Mutating a nanobody against a Tremellales BolA protein

The target was a BolA protein from Tremellales, or possibly one domain of it. All structures and outcomes here were predicted by computer, and none was tested experimentally.

Target sequence: MSSSSSSTASSNTRQATRIPGPVETSIQQKIIENFEPVLLRVYNDSSKHAHHSAMRAQGGGNGETHFAIHLVSPSFKGKTSIARHRMVNALLKDEFDNKGLHALSLRLKTPEEWEKEGGGEMR

Starting nanobody: QVQLQESGGGLVQPGGSLRLSCAASGDISSIYAVGWYRQSPGKQRELVATINLKGTTYHVYSVKGRFTISRENAKNAWYLQMNSLKPEDTGVYYCHAMDFSFRESWGQGTQVTVSS

This is the structural model for those sequences.
């Protein structure tokens, strides 16, 4: 599936043409800068918690309230799950306080942990 | 969008070496991490090694000490130096790039076969 894709199909690429909004962009930038990720996937899950008809009819409501984050980072070595969650939540405090972020679903691993789980093929 | 092209695969005897190359084109200024993955027949694609913008690398246990991921200085190319190759290293090797705009790109793969 994540086939040897040449990713050249401009009109039908599922991820390549999507432009992330300001909250998603801020999350990604902050995480890259602070955690040196081996893997980072940020999923906007807001539609799973919003009325689909309202989003379509009104041009996209508040579409940046819920995110799922898969982050593999050496910065998590020696940190408990609780500590890792606190690190991410603290980094994103402004987004929670001022930019409409409501909830995060976090999967936070070291590279060693990720390798034992099959190296990212478990999504 | 980033386009990736792998090269350098081939047939090699056990104990031999190969150097894989990954050339990137397109919107490459946003790439923040590159990795090599491999897929053996009948198995899922698995991580081999990664390198980020700061040059920090990670190699999975099975290749540590034998494989080295690297980036050509100031260029749009990445390499996987593969030494002391074993039959279990046989598979299709894929270059993978993550960029700032939340896109992942995969190359089309290059075959590595380690066989006597």

Residues are numbered sequentially along each chain, not by an antibody scheme. In the starting model, the nanobody's CDR1 and CDR3 loops lay against a target helix running from Glu24 past Ile32, and CDR3 also reached the target's strand at Leu39 and Arg41. CDR2 met the target's loop residue Glu36, strand residue Val38 and another helix at Pro111 and Glu115. The binder's framework leaned on that same helix through Leu47, Val60 and Tyr61. Each round mutated the best design so far and was compared with it.

Round 1. Tyr32Val shortened a CDR1 residue that had rested on the target's Ile32. Once it was introduced, the predicted interaction weakened. The variant could not be placed reliably on the target, so its contacts were unknown. Valine is hydrophobic, but it may have been too short to replace the ring.

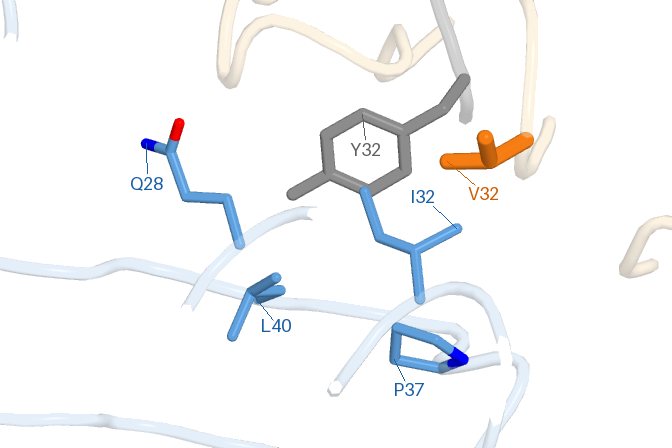
Tyr32Val near target Gln28, Ile32, Pro37 and Leu40, with the old side chain gray, the new one orange and the target's residues blue. Only one of the repeated predictions is pictured each time, with dashes for its possible hydrogen bonds; the description keeps to bonds found in a majority of the models.

Round 2. Tyr58Glu replaced a CDR2 ring that had lain against target Pro111 and hydrogen bonded to target Glu115. In the prediction, this variant engaged the target less strongly than the best design so far. No dependable binding mode emerged. Glutamate probably gave up ring packing while bringing negative charge toward an already acidic helix.

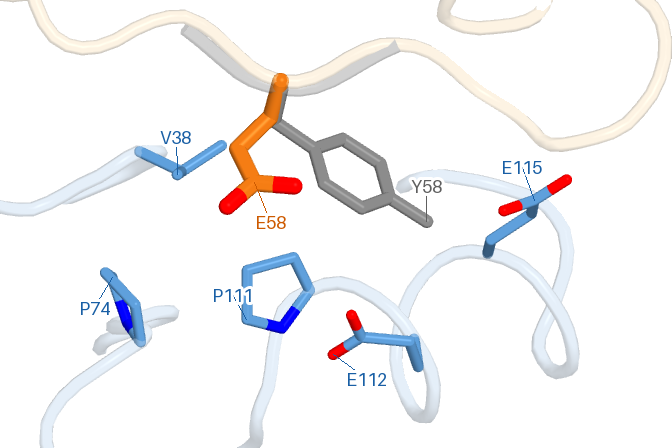
Tyr58Glu, overlaid on the earlier design's pose, near target Pro111, Glu112 and Glu115.

Round 3. Tyr32His + Phe100Ile changed the CDR1 and CDR3 rings touching target Ile32, the latter of which also met target Gln29. The pair seemed, by prediction, to bind less strongly. Its placement was uncertain. Smaller side chains may have covered the helix poorly, though neither mutation could be blamed individually.

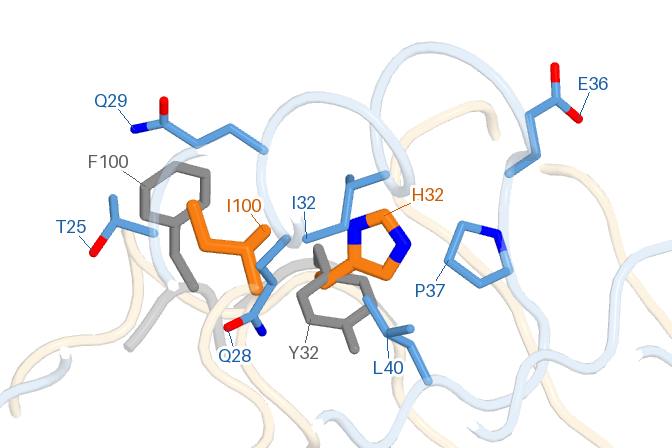
Tyr32His + Phe100Ile, overlaid on the earlier pose, near target Gln29, Ile32 and Pro37.

Round 4. Tyr32Gln put a flexible amide in place of the ring on target Ile32. Modeling suggested that it loosened binding. No clear arrangement was found. Glutamine has some reach, but presumably lacked the broad, flat face that suits an exposed hydrophobic side chain.

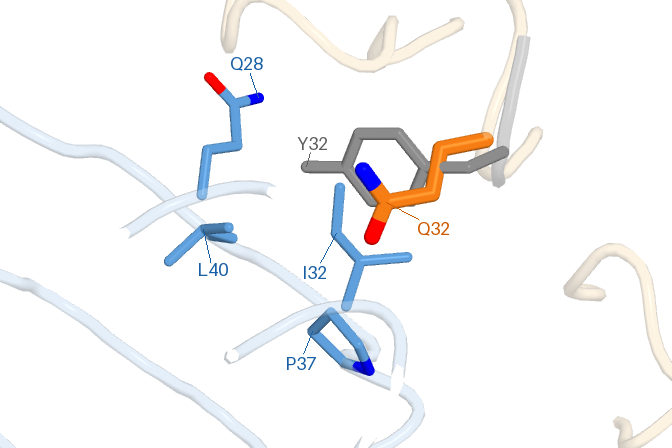
Tyr32Gln, overlaid on the earlier pose, near target Ile32, Pro37 and Leu40.

Round 5. Tyr32Leu + Tyr58Asp exchanged both the ring on target Ile32 and the ring that met target Pro111 and Glu115. Following these mutations, the binder was expected to hold less tightly. The model offered no trustworthy orientation. Either change could have been responsible, and aspartate may have been repelled by the target's nearby glutamates.

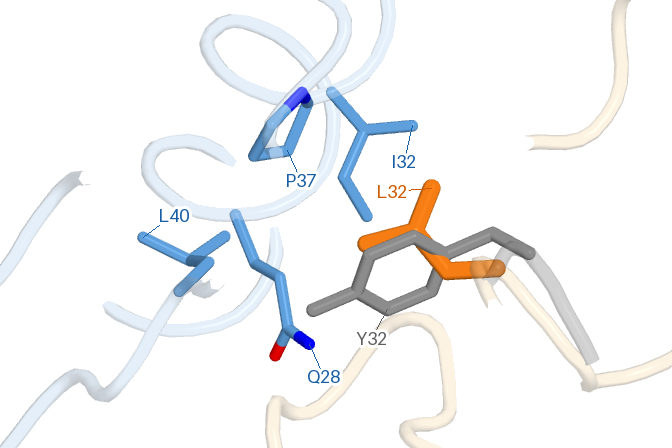
Tyr32Leu, overlaid on the earlier pose, near target Ile32, Pro37 and Leu40.

Round 6. Lys54Asn altered a CDR2 residue that had lain along target Glu36 and formed a salt bridge with it. The short version was that predicted binding was likely worse. The complex was too uncertain to inspect. Asparagine has neither lysine's charge nor its length, and this round could not say which mattered.

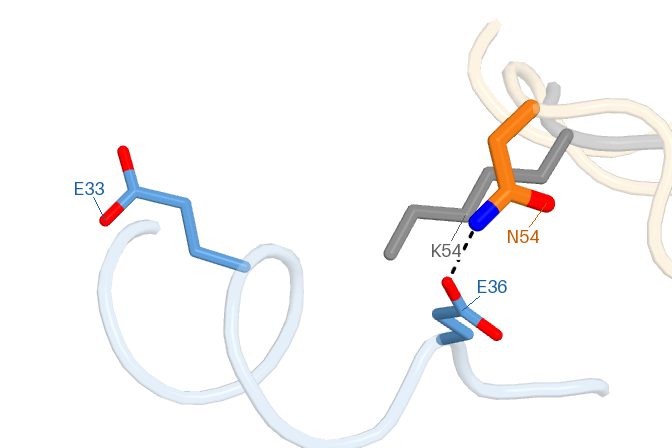
Lys54Asn beside target Glu33 and Glu36.

Round 7. Lys54Phe swapped the same salt-bridging lysine for an aromatic ring. With it in place, the predicted interaction strengthened, and the mutation was carried forward. Phe54 rested on target Ile32 and Glu36, and the nanobody shifted. Binder Tyr32 now hydrogen bonded to the backbone of target Pro37, and binder Asn52 to the backbones of target Glu36 and Pro37. The salt bridge was apparently dispensable, and a side chain large enough to pack here seemed to matter more.

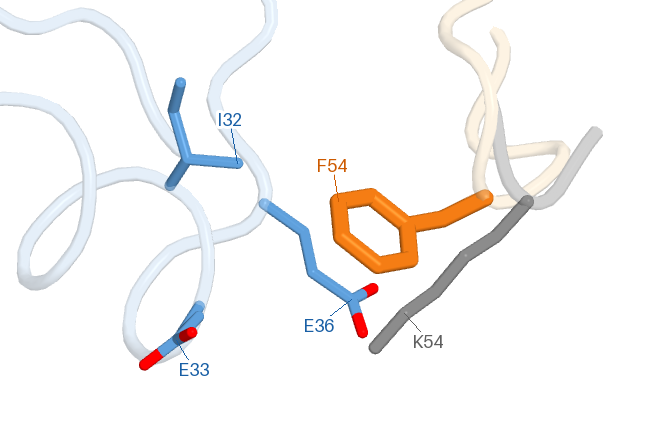
Lys54Phe beside target Ile32, Glu33 and Glu36.

Round 8. Tyr32Asn + Glu104Gln changed the tyrosine that now met target Ile32 and Pro37, along with a CDR3 glutamate salt-bridged to target Arg41. The modeled variant engaged the target far less strongly than the best design so far. It had no reliable placement. Losing the ring, the charge pair or both could have accounted for this.

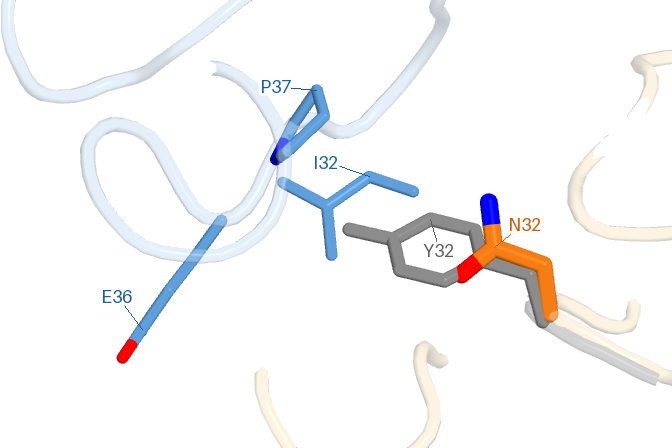
Tyr32Asn, overlaid on the earlier pose, near target Ile32, Glu36 and Pro37.

Round 9. Tyr32Ile + Tyr58Asn replaced the ring at target Ile32 and Pro37, and the ring spanning target Val38, Pro111, Glu112 and Glu115. It seemed from the prediction that this variant bound much less strongly. Its orientation remained unresolved. Neither replacement was charged, so lost packing and tyrosine hydrogen bonds were a plausible cause, though the two effects could not be separated.

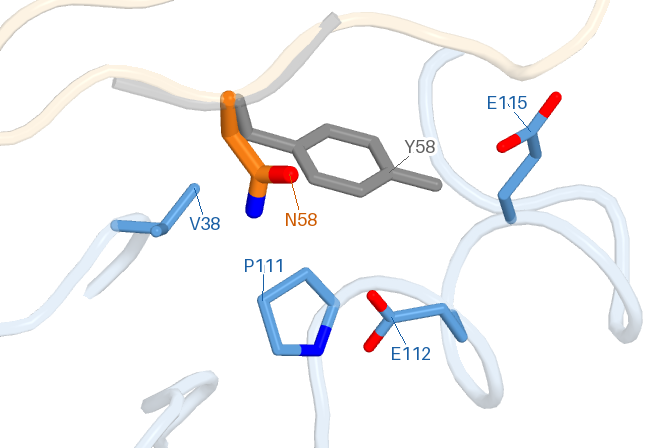
Tyr58Asn, overlaid on the earlier pose, near target Val38, Pro111, Glu112 and Glu115.

Round 10. Asn52Gly removed a CDR2 side chain that had hydrogen bonded to the backbones of target Glu36 and Pro37. The modeled complex suggested much tighter binding, and the mutation was kept. Gly52 only grazed target Glu36, but the nanobody moved again. Binder Ala33 and Thr50 settled on target Val38, and the backbone of binder Phe54 hydrogen bonded to target Glu36. In exchange, Tyr32 lost its bond to target Pro37, Phe54 left target Ile32, and Tyr58 stopped packing on target Glu115. Glycine's small size and flexibility probably let its neighbors seat better, which shows that a hydrogen-bonding side chain can still be in the way.

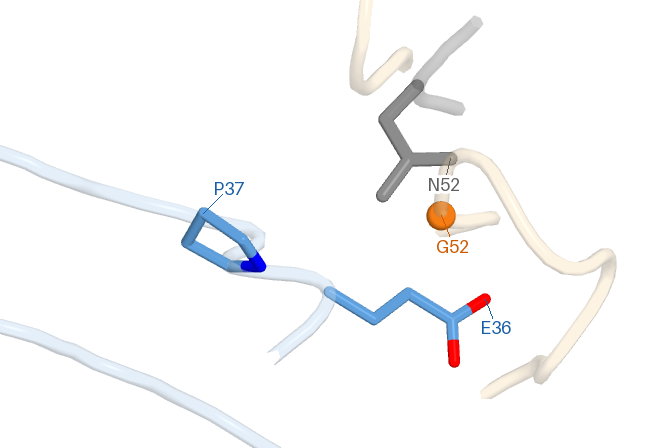
Asn52Gly beside target Glu36 and Pro37.

Round 11. Tyr32Thr put a small hydroxyl-bearing residue where the ring had touched target Ile32 and Pro37. Following this mutation, the binder was predicted to hold far less tightly. No convincing complex was obtained. A hydroxyl without the ring's bulk and reach was apparently not enough.

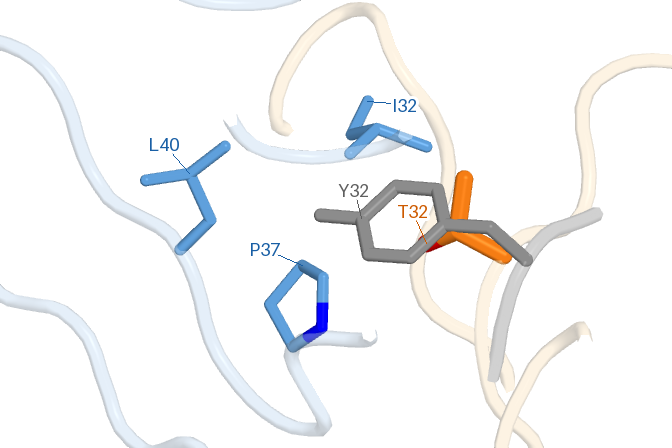
Tyr32Thr, overlaid on the earlier pose, near target Ile32, Pro37 and Leu40.

Round 12. Thr56Asn changed a CDR2 residue that had touched target Pro74 and hydrogen bonded to target Glu36 through both side chain and backbone. In brief, computed binding was likely much worse. Asn56 kept those bonds and lay against Glu36, while binder Tyr32 gained packing and a backbone hydrogen bond at target Leu40. The Pro74 contact disappeared, perhaps with threonine's methyl group, but the contacts did not explain so large a drop.

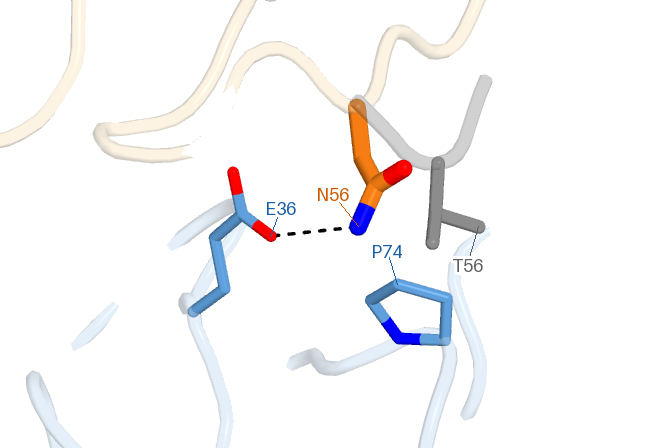
Thr56Asn beside target Glu36 and Pro74.

Round 13. Phe54Arg + Phe100Arg replaced the rings resting on target Glu36 and Ile32, respectively. Once both were introduced, the predicted interaction strengthened, and both were carried forward. Arg54 kept its packing and backbone hydrogen bond with target Glu36 and added a bond to the backbone of target Glu33. Arg100 still lay on target Ile32. Binder Tyr32 and Met98 gained contact with target Leu40, and binder Phe102 with target Pro20. Arginine's long stem can pack while its tip donates hydrogen bonds, which may have suited this acidic stretch, but neither mutation could be credited alone.

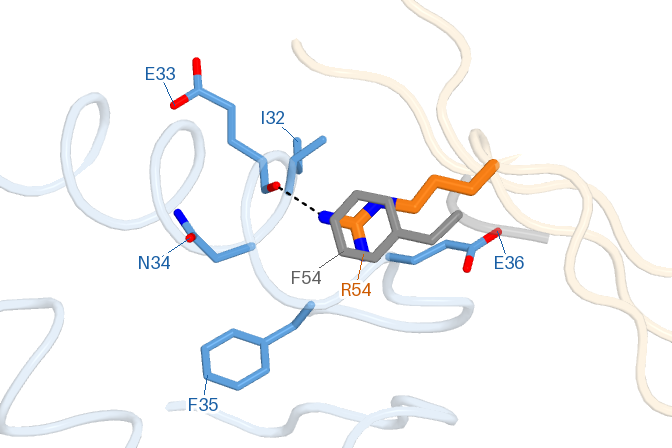
Phe54Arg beside target Ile32, Glu33, Asn34, Phe35 and Glu36.

Round 14. Phe102Leu reduced a CDR3 ring nestled among target Arg18, Pro20, Glu24, Gln28 and Val42. The variant was predicted to engage the target less strongly than the best design so far. Leu102 touched target Gln28, Leu40 and Val42 but no longer reached Arg18, Pro20 or Glu24. The larger ring probably bridged loop, helix and strand more fully.

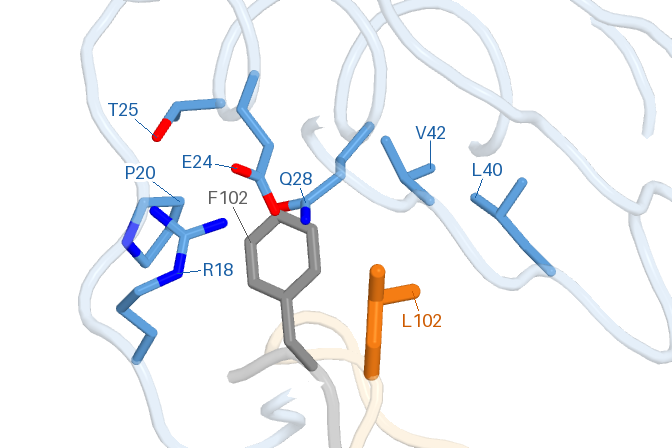
Phe102Leu among target Arg18, Pro20, Glu24, Gln28, Leu40 and Val42.

Round 15. Tyr32Phe + Ala33Asn took the hydroxyl off the ring touching target Ile32, Pro37 and Leu40, and enlarged its CDR1 neighbor on target Val38. The pair appeared in the model to bind far less strongly. Phe32 kept the ring's contacts, and Asn33 met target Pro37 and Val38, hydrogen bonding to the proline's backbone. Binder Met98 lost target Leu39 and Leu40, while Phe102 traded target Pro20 for Leu40. The CDR1 changes may therefore have unsettled CDR3.

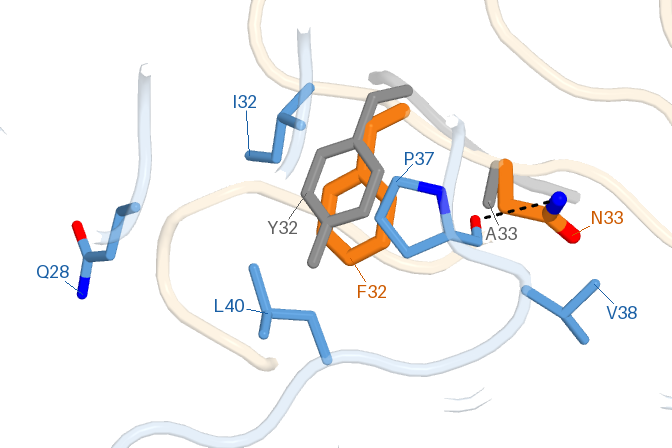
Tyr32Phe + Ala33Asn near target Ile32, Pro37, Val38 and Leu40.

Round 16. Phe102Leu + Arg103Tyr changed the ring between target Pro20, Gln28 and their neighbors, together with a CDR3 arginine hydrogen bonded to target Thr17. The modeled complex suggested looser binding. Leu102 made the same contacts as in round 14, and Tyr103 lay on target Ala16 and bonded to its backbone. Since Phe102Leu alone had also fallen behind, it was the likelier cause.

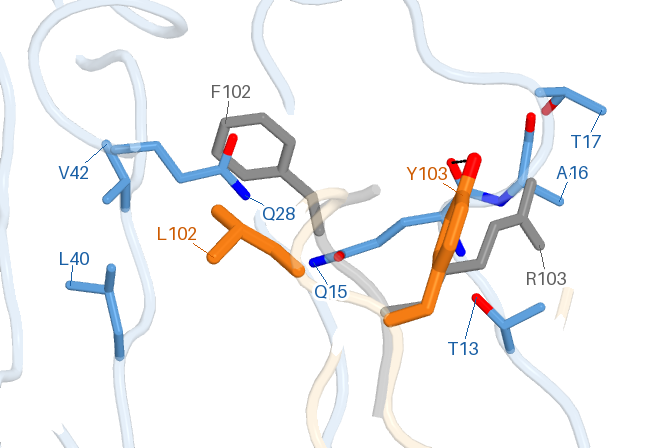
Phe102Leu + Arg103Tyr near target Ala16, Thr17, Gln28, Leu40 and Val42.

Round 17. Arg103Tyr on its own replaced the arginine bonded to target Thr17. Afterward, the binder was expected to hold about as tightly as the best design so far, and the mutation was not adopted. Tyr103 rested on target Arg14 instead. These contacts near the target's N-terminus seemed interchangeable, supporting Phe102Leu as the source of the previous round's loss.

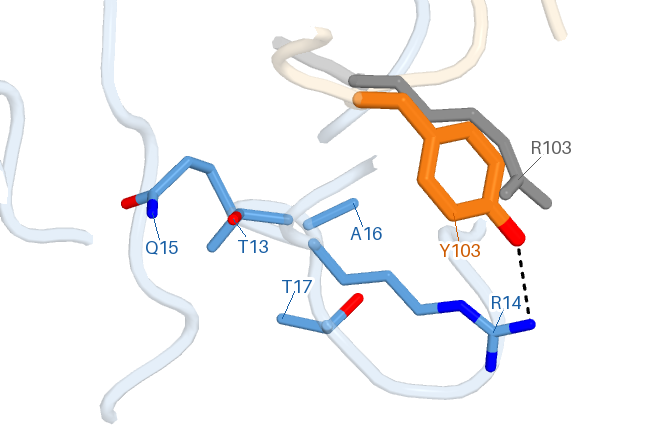
Arg103Tyr beside the target stretch from Thr13 to Thr17.

Round 18. Ala33Asn on its own enlarged the alanine sitting on target Val38. The upshot was likely worse binding in the prediction. Asn33 hydrogen bonded to the backbone of target Pro37, and the backbones of binder Leu53 and Arg100 bonded to target Glu36 and Gln28, respectively. However, the Val38 contact went, Met98 again lost target Leu39 and Leu40, and Phe102 lost target Pro20. New hydrogen bonds apparently could not repay lost hydrophobic packing. The steeper fall in round 15 hinted that Tyr32's hydroxyl also mattered.

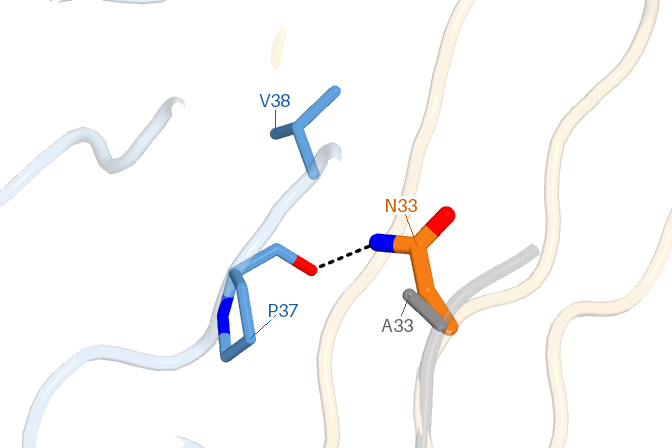
Ala33Asn beside target Pro37 and Val38.

Round 19. Arg54Asn shortened the residue that had lain along target Glu36 and hydrogen bonded to it and to the backbone of target Glu33. Once it was introduced, the predicted interaction weakened sharply. The nanobody could not be positioned with confidence. Lysine, phenylalanine and arginine had all packed here, so asparagine probably lacked the necessary reach.

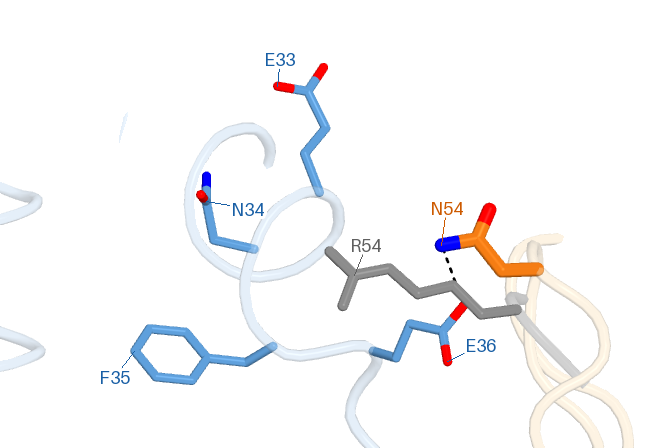
Arg54Asn beside target Glu33, Asn34, Phe35 and Glu36.

The best design overall came from round 13 and differed from the start by Asn52Gly + Lys54Arg + Phe100Arg. It was predicted to bind far better than the starting nanobody, with a confidently modeled interface.

Final nanobody: QVQLQESGGGLVQPGGSLRLSCAASGDISSIYAVGWYRQSPGKQRELVATIGLRGTTYHVYSVKGRFTISRENAKNAWYLQMNSLKPEDTGVYYCHAMDRSFRESWGQGTQVTVSS

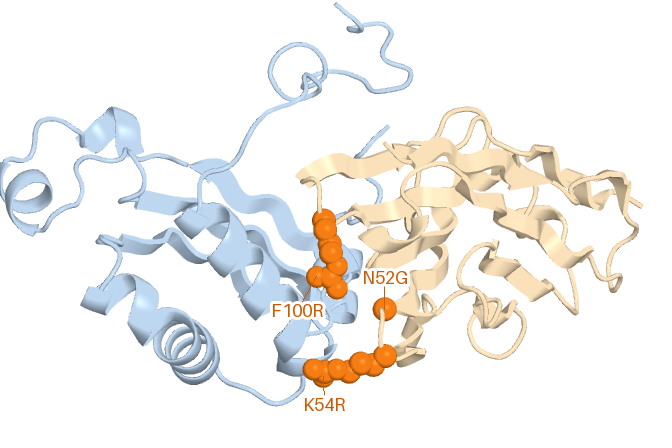
The final complex, with the target pale blue, the binder pale orange and the side chains that differ from the start as orange spheres.

Against this target, the predictions favored large rings at key points of the interface. Binder Tyr32 covered target Ile32, Pro37 and Leu40, Tyr58 met the helix at target Pro111 and Glu115, and Phe102 filled the space between target Pro20, Gln28 and Val42. Around target Glu36 and Val38, they favored a close fit, with glycine at binder position 52, alanine at 33, threonine at 56 and a long or bulky side chain at 54. Arginines at 54 and 100 were favored as a pair, while 103 tolerated either arginine or tyrosine. Met98 on target Leu39 and Leu40 and the salt bridge from Glu104 to target Arg41 looked worth keeping, though neither residue was mutated alone.

The predictions argued against shrinking those rings, placing an acid at binder position 58, or using asparagine at 33, 52, 54 or 56. Above all, they disfavored adding hydrogen bonds at the expense of snug packing.